# Mutating a nanobody against a DUF192 protein

The target is a DUF192 domain-containing protein from *Alloalcanivorax marinus*.

Target sequence: MGDPQRPVRVEVASTPEQRARGLMERDRLAADAGMLFRFDPPAPAEQGFYMYRTRIPLDIAFLDADGRILDIQTMTPCDSRVAVLCRVYRPGQGYHQALEVNAGYFQRHGIRPGDRVHPARGDTCR

Starting nanobody, numbered sequentially: QVQLQESGGGLVQPGGSLRLSCAASGTILGFNATGWYRQAPGKERELVASIANPSDIKYAESVEGRFTISRDNVKNTLYLQMNSLKPEDTAMYYCRDLTFNSWGQGTQVTVSS

In silico complex, binder last:
Amino acid sequence: MGDPQRPVRVEVASTPEQRARGLMERDRLAADAGMLFRFDPPAPAEQGFYMYRTRIPLDIAFLDADGRILDIQTMTPCDSRVAVLCRVYRPGQGYHQALEVNAGYFQRHGIRPGDRVHPARGDTCR
Amino acid sequence: QVQLQESGGGLVQPGGSLRLSCAASGTILGFNATGWYRQAPGKERELVASIANPSDIKYAESVEGRFTISRDNVKNTLYLQMNSLKPEDTAMYYCRDLTFNSWGQGTQVTVSS
Repeated sequence: MGDPQRPVRVEVASTPEQRARGLMERDRLAADAGMLFRFDPPAPAEQGFYMYRTRIPLDIAFLDADGRILDIQTMTPCDSRVAVLCRVYRPGQGYHQALEVNAGYFQRHGIRPGDRVHPARGDTCR
Repeated sequence: QVQLQESGGGLVQPGGSLRLSCAASGTILGFNATGWYRQAPGKERELVASIANPSDIKYAESVEGRFTISRDNVKNTLYLQMNSLKPEDTAMYYCRDLTFNSWGQGTQVTVSS
């Protein structure tokens, strides 16, 4: 998570179905938990995230292949019951990974674009 | 570069059926929601059907029960099956993937006797 010794326990979304579902319909996410999305091939700049059926606000960090944070945005739940009407959050460049955590997490821990997210033991990142 | 290409429109009699297709290139459909819109002459473009996943589909009230949206992720293609067509369904039909901020060329559907 940019600051060494701040592990985040992640679920990994690697398949198209896992990535599309993401953190939908969850009422809460533990303070040190998140979801890591992997894209192979990399996602183009136009491909963004939406908050359809996502009940909690999230922060998202868009990452390059090496885990460098390219952009951070705070996303709010979409109020629409019609998915195509939801806002899309885009980083403005291509990316290889994305990390979703509770809203405010990156600010609280002083994590900024340019910092790196590193793999850790098991299903954690730091 | 992402491109969407609609096809399958045409002239059909009232009560008839058509199946529209939308092929995508340069992306994989299904990450975000996709849908079909239509625009009749002199009117605003309106949402006809939206699909986020096979169990999360929404239709405009005017087409519910007659139109079916589906998506084939293997072929990377979005479909709209239109049954029991009425003259008021006459419009240019467009597909859209929410991920991308662009429209295809559209395919004309004309329902007349």

All structures and binding effects described here are computed, not measured.

## Trial 1: Leu98Ala

Problem. Binder Leu98, in CDR3, packs against target Tyr50, Val84 and Val88, and its backbone hydrogen-bonds to Arg90. What does alanine do here?

Solution. Predicted binding is weaker, so the starting design remains the reference. The variant cannot be placed reliably on the target. In this background, leucine's hydrophobic bulk probably helps seat the loop.

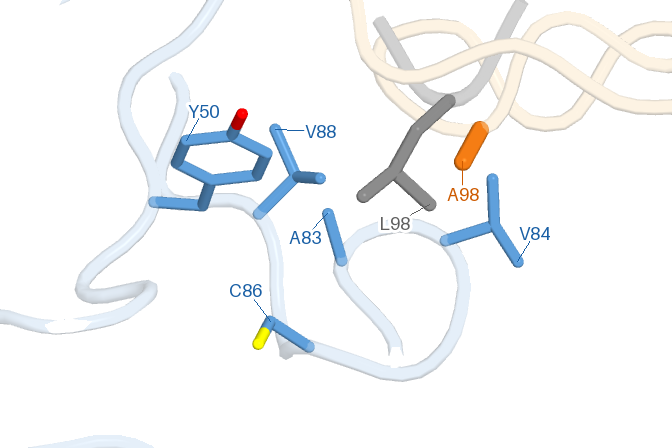
Leu98Ala near target Tyr50, Val84 and Val88, with the old side chain gray, the new one orange and target residues blue. Throughout, dashed lines are the polar contacts of just the one model drawn; a bond that most other predictions lack is treated as absent in the text.

## Trial 2: Ala52Leu/Asp56Asn

Problem. Both binder residues lie in CDR2 against target Tyr52. Asp56 also hydrogen-bonds to that tyrosine and forms a salt bridge with target Arg53. How does the pair fare?

Solution. Predicted affinity is lower, and the binding geometry is uncertain. Asparagine removes the salt bridge's negative charge, while leucine may crowd the tyrosine.

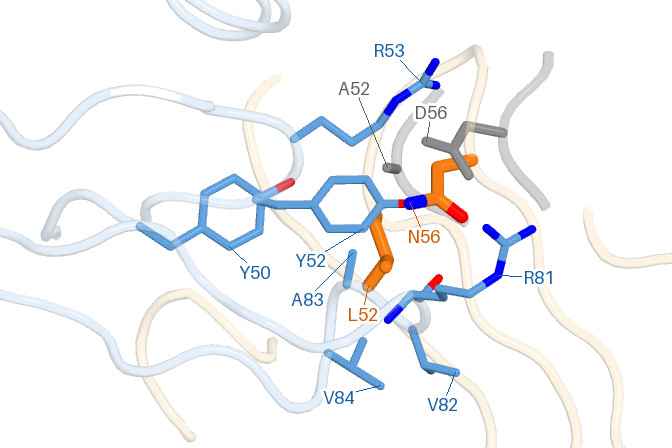
Ala52Leu/Asp56Asn overlaid on the reference pose, near target Tyr52 and Arg53.

## Trial 3: Phe31Asn/Thr34Ile

Problem. In CDR1, binder Phe31 contacts target Arg19, Phe39, Gln47 and Phe49, while Thr34 grazes target Val84. What follows from replacing both?

Solution. Predicted binding weakens, with no dependable pose. A small amide may substitute poorly for the ring, though isoleucine could also contribute.

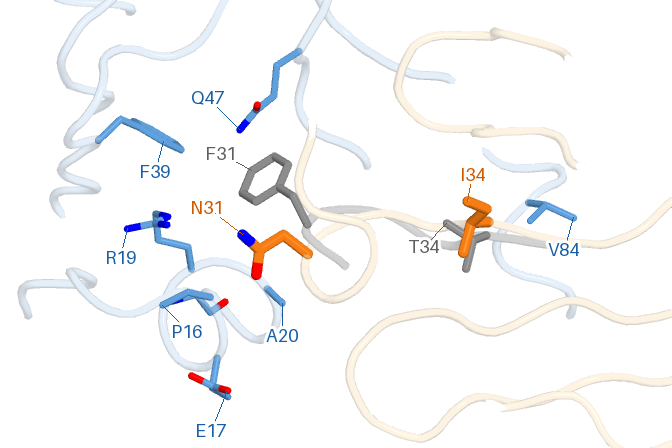
Phe31Asn/Thr34Ile on the reference pose, near target Arg19, Phe39 and Val84.

## Trial 4: Ser50Tyr/Leu98Val

Problem. Binder Ser50, in CDR2, and Leu98 both touch target Val84. What if one grows and the other shrinks?

Solution. The pair lowers predicted affinity and leaves the contacts unresolved. Tyrosine may be too bulky beside Val84, but its effect is not isolated.

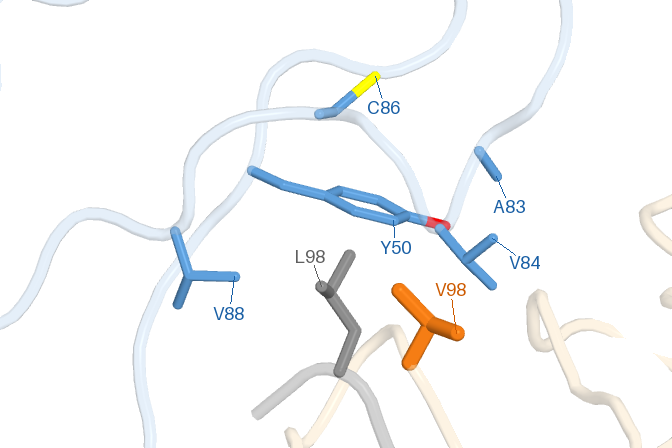
Leu98Val beside target Tyr50, Val84 and Val88.

## Trial 5: Phe31Tyr/Ser50Gly

Problem. Binder Phe31, against target Arg19 and Phe39, gains a hydroxyl, while Ser50 loses the side chain that meets target Val84. What is the effect?

Solution. Binding is predicted to be weaker, and no clear pose emerges. Burying the hydroxyl may be costly, or glycine may loosen CDR2.

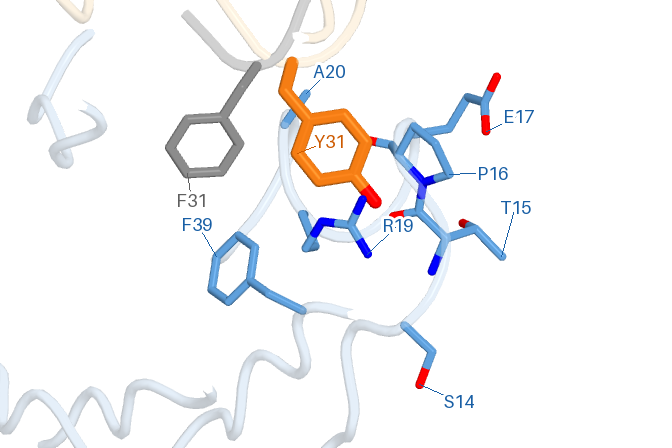
Phe31Tyr on the reference pose, near target Pro16, Arg19 and Phe39.

## Trial 6: Asp56Asn

Problem. Binder Asp56 engages target Tyr52 and Arg53. What happens when its neutral counterpart is the only mutation?

Solution. Predicted affinity falls, with no trustworthy placement. Asparagine keeps roughly the same shape and can still hydrogen-bond, so the charge facing Arg53 probably matters.

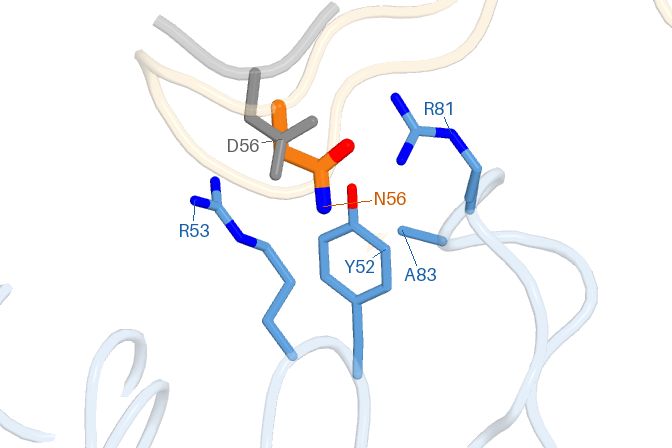
Asp56Asn on the reference pose, facing target Tyr52 and Arg53.

## Trial 7: Gly35Pro/Ser50Ala

Problem. Binder Gly35, in CDR1, brushes target Val84, and Ser50 rests against it. How do proline and alanine compare?

Solution. They give weaker predicted binding and an unsettled pose. Proline may distort the strand, while alanine gives up serine's hydroxyl.

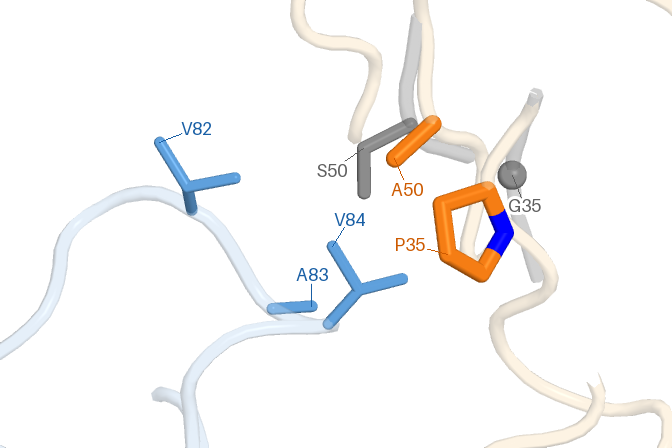
Gly35Pro/Ser50Ala on the reference pose, near target Val82, Ala83 and Val84.

## Trial 8: Phe31His/Ala33Gln

Problem. In CDR1, binder Phe31 touches target Phe39 and Phe49, and Ala33 meets target Tyr50, Ala83 and Val84. What do more polar residues do?

Solution. Affinity is predicted to be lower. The new contacts are uncertain, but glutamine may be too long and polar for this hydrophobic patch, and histidine may pack less well.

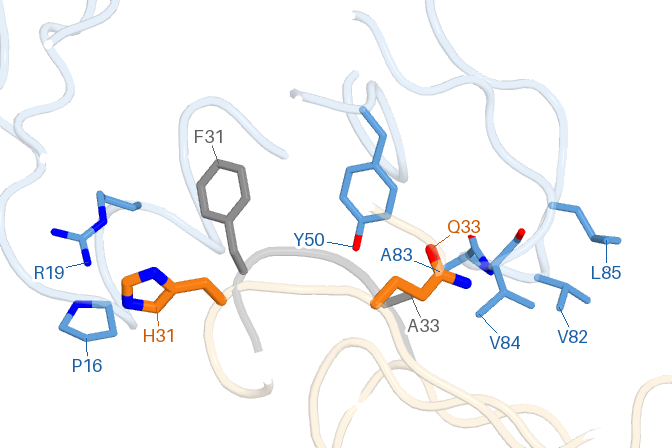
Phe31His/Ala33Gln on the reference pose, near target Arg19, Tyr50 and Val84.

## Trial 9: Leu98Lys/Thr99Val

Problem. Binder Leu98 lies on target Tyr50, Val84 and Val88, and its CDR3 neighbor Thr99 touches target Gln47. Both backbones hydrogen-bond to target Arg90. How does this pair perform?

Solution. Predicted binding is weaker, without a reliable pose. Placing lysine's charge among hydrophobic groups is a plausible cause.

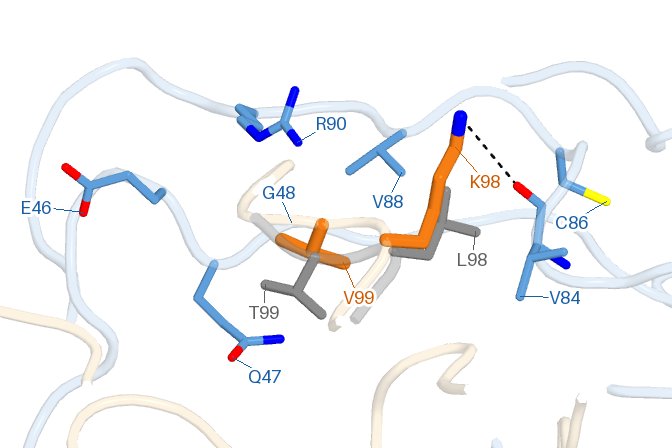
Leu98Lys/Thr99Val near target Gln47, Val84, Val88 and Arg90.

## Trial 10: Ala33Pro/Thr99Ile

Problem. Binder Ala33 contacts target Tyr50, Ala83 and Val84, while Thr99 meets target Gln47 and Arg90. What do proline and isoleucine change?

Solution. Predicted binding is much stronger, and this variant becomes the reference. Pro33 touches target Tyr50 and Ala83. Ile99 keeps the backbone bond to Arg90, packs against Tyr50 and adds a backbone-to-backbone hydrogen bond with target Gly48.

Binder Phe31 leaves target Arg19, Phe39 and Gln47 for helical Pro16 and Glu17, and binder Ile28 also reaches Pro16. Proline may stiffen CDR1 while isoleucine anchors CDR3 through hydrophobic packing, but neither can be credited alone.

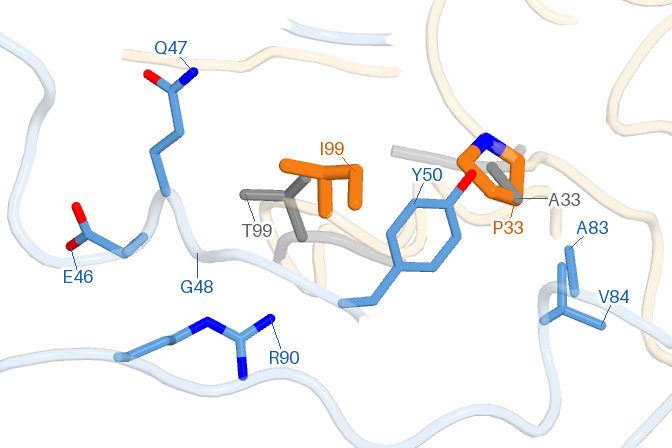
Ala33Pro/Thr99Ile near target Gly48, Tyr50, Ala83 and Arg90.

## Trial 11: Phe31Leu/Ser50Arg

Problem. Binder Phe31 now rests on target Pro16, Glu17 and Ala20, and Ser50 still touches target Val84. How do leucine and arginine fare?

Solution. Predicted affinity drops sharply, and the pose is unresolved. Arginine may force bulk and charge against Val84, while leucine may cover the helix less well.

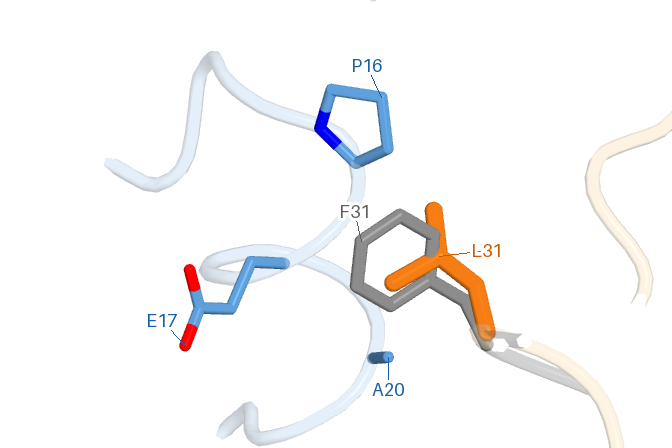
Phe31Leu on the reference pose, beside target Pro16, Glu17 and Ala20.

## Trial 12: Pro33Gly/Ser50Val

Problem. Binder Pro33 sits against target Tyr50 and Ala83, and Ser50 against target Val84. What comes of exchanging both?

Solution. Predicted binding is far weaker, with no dependable placement. Glycine probably sacrifices proline's rigidity and packing, and branched valine may fit poorly.

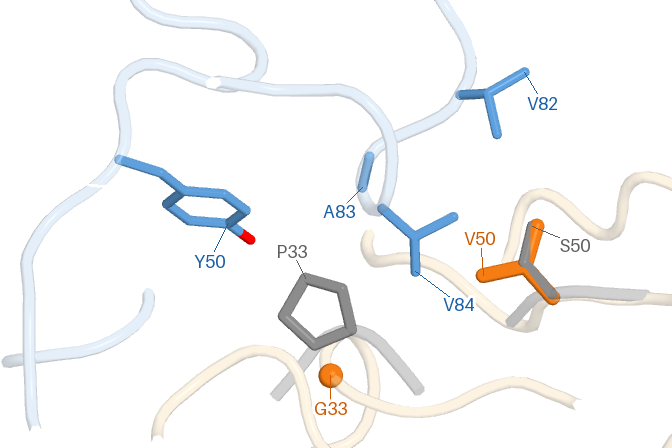
Pro33Gly/Ser50Val on the reference pose, near target Tyr50, Ala83 and Val84.

## Trial 13: Asn53Ser

Problem. Binder Asn53, in CDR2, makes only glancing contact with target Arg53. Does serine make a difference?

Solution. Predicted affinity is higher, and Asn53Ser joins the reference. Serine itself has no persistent target contact. Packing on target Tyr52 shifts from binder Ala52 to Asp56, and binder Lys58 now lies against target Arg81 and hydrogen-bonds to its backbone. The benefit seems indirect, perhaps through a resettling of CDR2.

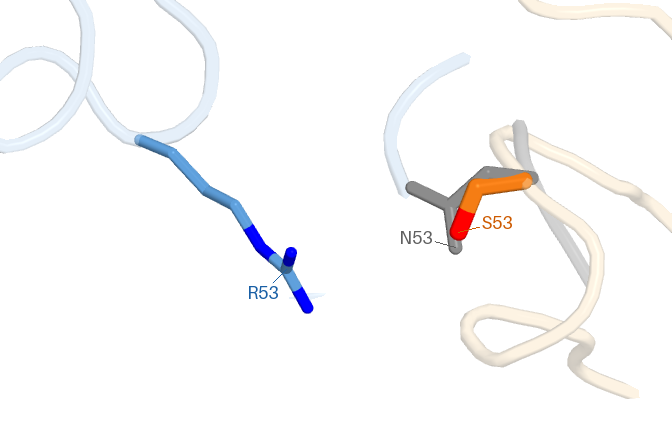
Asn53Ser beside target Arg53.

## Trial 14: Ser50Ile/Lys58Gly

Problem. In CDR2, binder Ser50 touches target Val84, while Lys58 contacts target Arg81 and Val82. What if the first is enlarged and the second loses its side chain?

Solution. The result is much lower predicted affinity and an uncertain pose. Isoleucine may crowd Val84, and glycine cannot replace lysine's side-chain contacts.

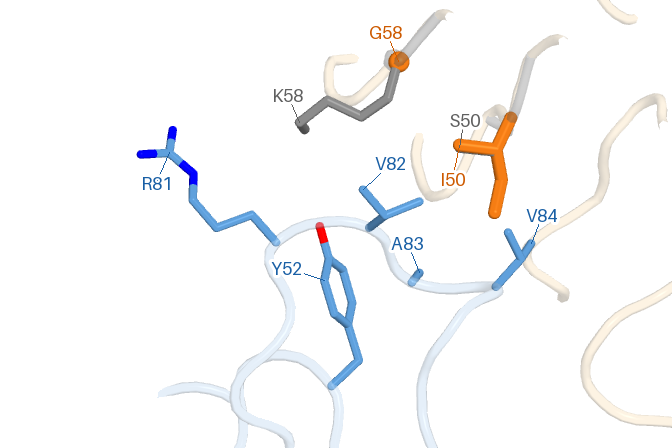
Ser50Ile/Lys58Gly on the reference pose, near target Arg81, Val82 and Val84.

## Trial 15: Lys58Tyr/Leu98Ala

Problem. Binder Lys58 meets target Arg81 and Val82, and Leu98 covers target Tyr50, Val84 and Val88. How do tyrosine and alanine fare together?

Solution. Predicted binding strengthens, and both mutations enter the reference. Tyr58 packs against Val82 without the Arg81 contacts. Ala98 retains Val84 and the backbone bond to target Arg90.

These reduced contacts do not explain the gain. Since Leu98Ala alone weakens predicted binding in the starting design, either tyrosine's ring may outweigh its cost, or binder Ile99, now on Tyr50, may make leucine dispensable.

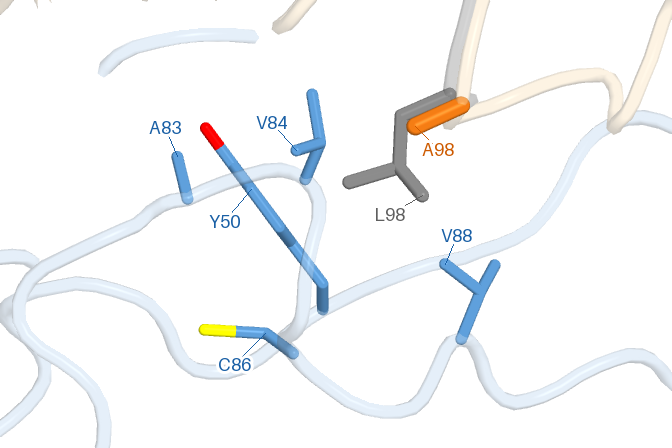
Leu98Ala near target Tyr50, Val84 and Val88.

## Trial 16: Phe31Lys/Phe100Met

Problem. Binder Phe31 lies on target Pro16, Glu17 and Ala20, and Phe100, in CDR3, on target Pro44, Glu46 and Gln47. What happens when flexible chains replace both rings?

Solution. Predicted affinity is lower. Lys31 forms a salt bridge with Glu17 but loses Pro16 and Ala20, while Met100 keeps Pro44 and Gln47 but loses Glu46. The new charge pair apparently does not repay the lost ring packing.

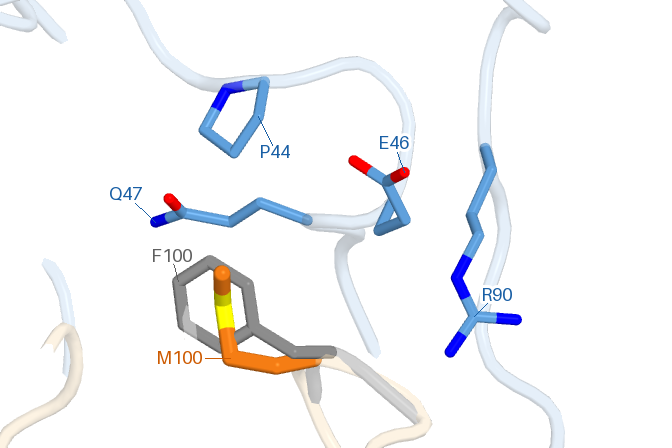
Phe100Met near target Pro44, Glu46 and Gln47.

## Trial 17: Ile99Asp/Phe100His

Problem. Binder Ile99 packs against target Tyr50 and makes backbone bonds to Gly48 and Arg90. Binder Phe100 covers target Pro44, Glu46 and Gln47. What do polar replacements do?

Solution. Predicted binding weakens greatly, and no reliable pose is found. Aspartate probably suits the Tyr50 surface poorly and may be repelled by Glu46, though histidine could share responsibility.

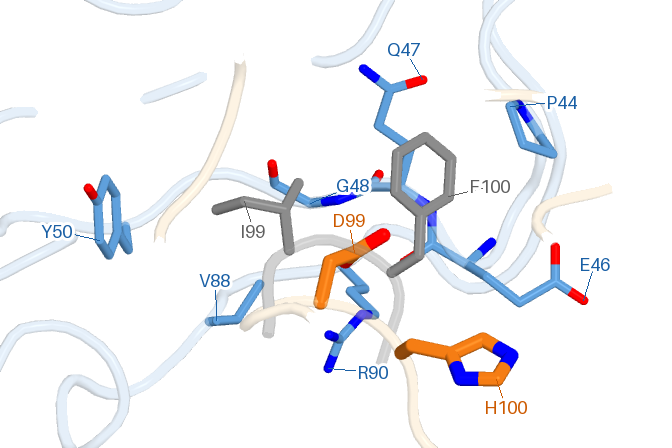
Ile99Asp/Phe100His on the reference pose, near target Pro44, Glu46, Gly48 and Tyr50.

## What this target wants from a binder

The best design comes from trial 15 and carries Ala33Pro/Asn53Ser/Lys58Tyr/Leu98Ala/Thr99Ile. Its predicted affinity is far higher than the starting design's, and its interface is modelled with moderate confidence.

Final sequence: QVQLQESGGGLVQPGGSLRLSCAASGTILGFNPTGWYRQAPGKERELVASIASPSDIYYAESVEGRFTISRDNVKNTLYLQMNSLKPEDTAMYYCRDAIFNSWGQGTQVTVSS

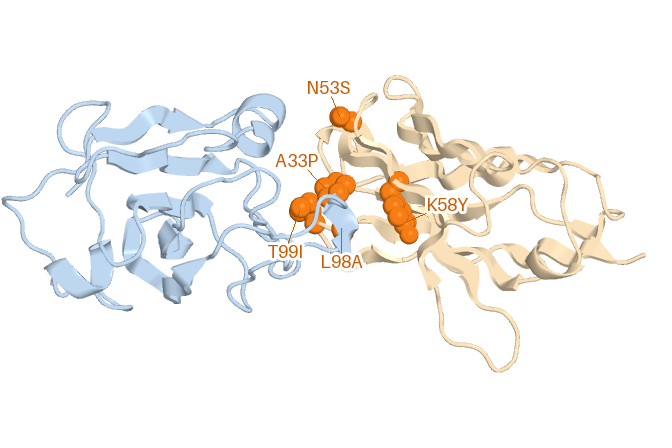
The final complex, with the target pale blue, the binder pale orange and side chains that differ from the start as orange spheres.

The predictions favor hydrophobic packing around target Tyr50, supplied by binder Pro33 and Ile99 together, and CDR3 backbone hydrogen bonds to target Gly48 and Arg90. They also favor a negative charge at binder position 56, facing target Tyr52 and Arg53, with a small serine at 53. Aromatic rings appear to suit binder position 31 on the target's Pro16 helix, 100 beside target Pro44 and possibly 58 on target Val82.

Target Val84 is surrounded by binder Pro33, Leu47, Ser50 and Ala98, while binder Arg96 hydrogen-bonds to its backbone. Whether alanine suffices at 98 seems to depend on the other mutations present.

The predictions argue against neutralizing Asp56. Less certainly, because these mutations come only in pairs, they disfavor replacing Phe31, Ser50 or Phe100, putting glycine at 33 or 58, and introducing charge at 98 or 99.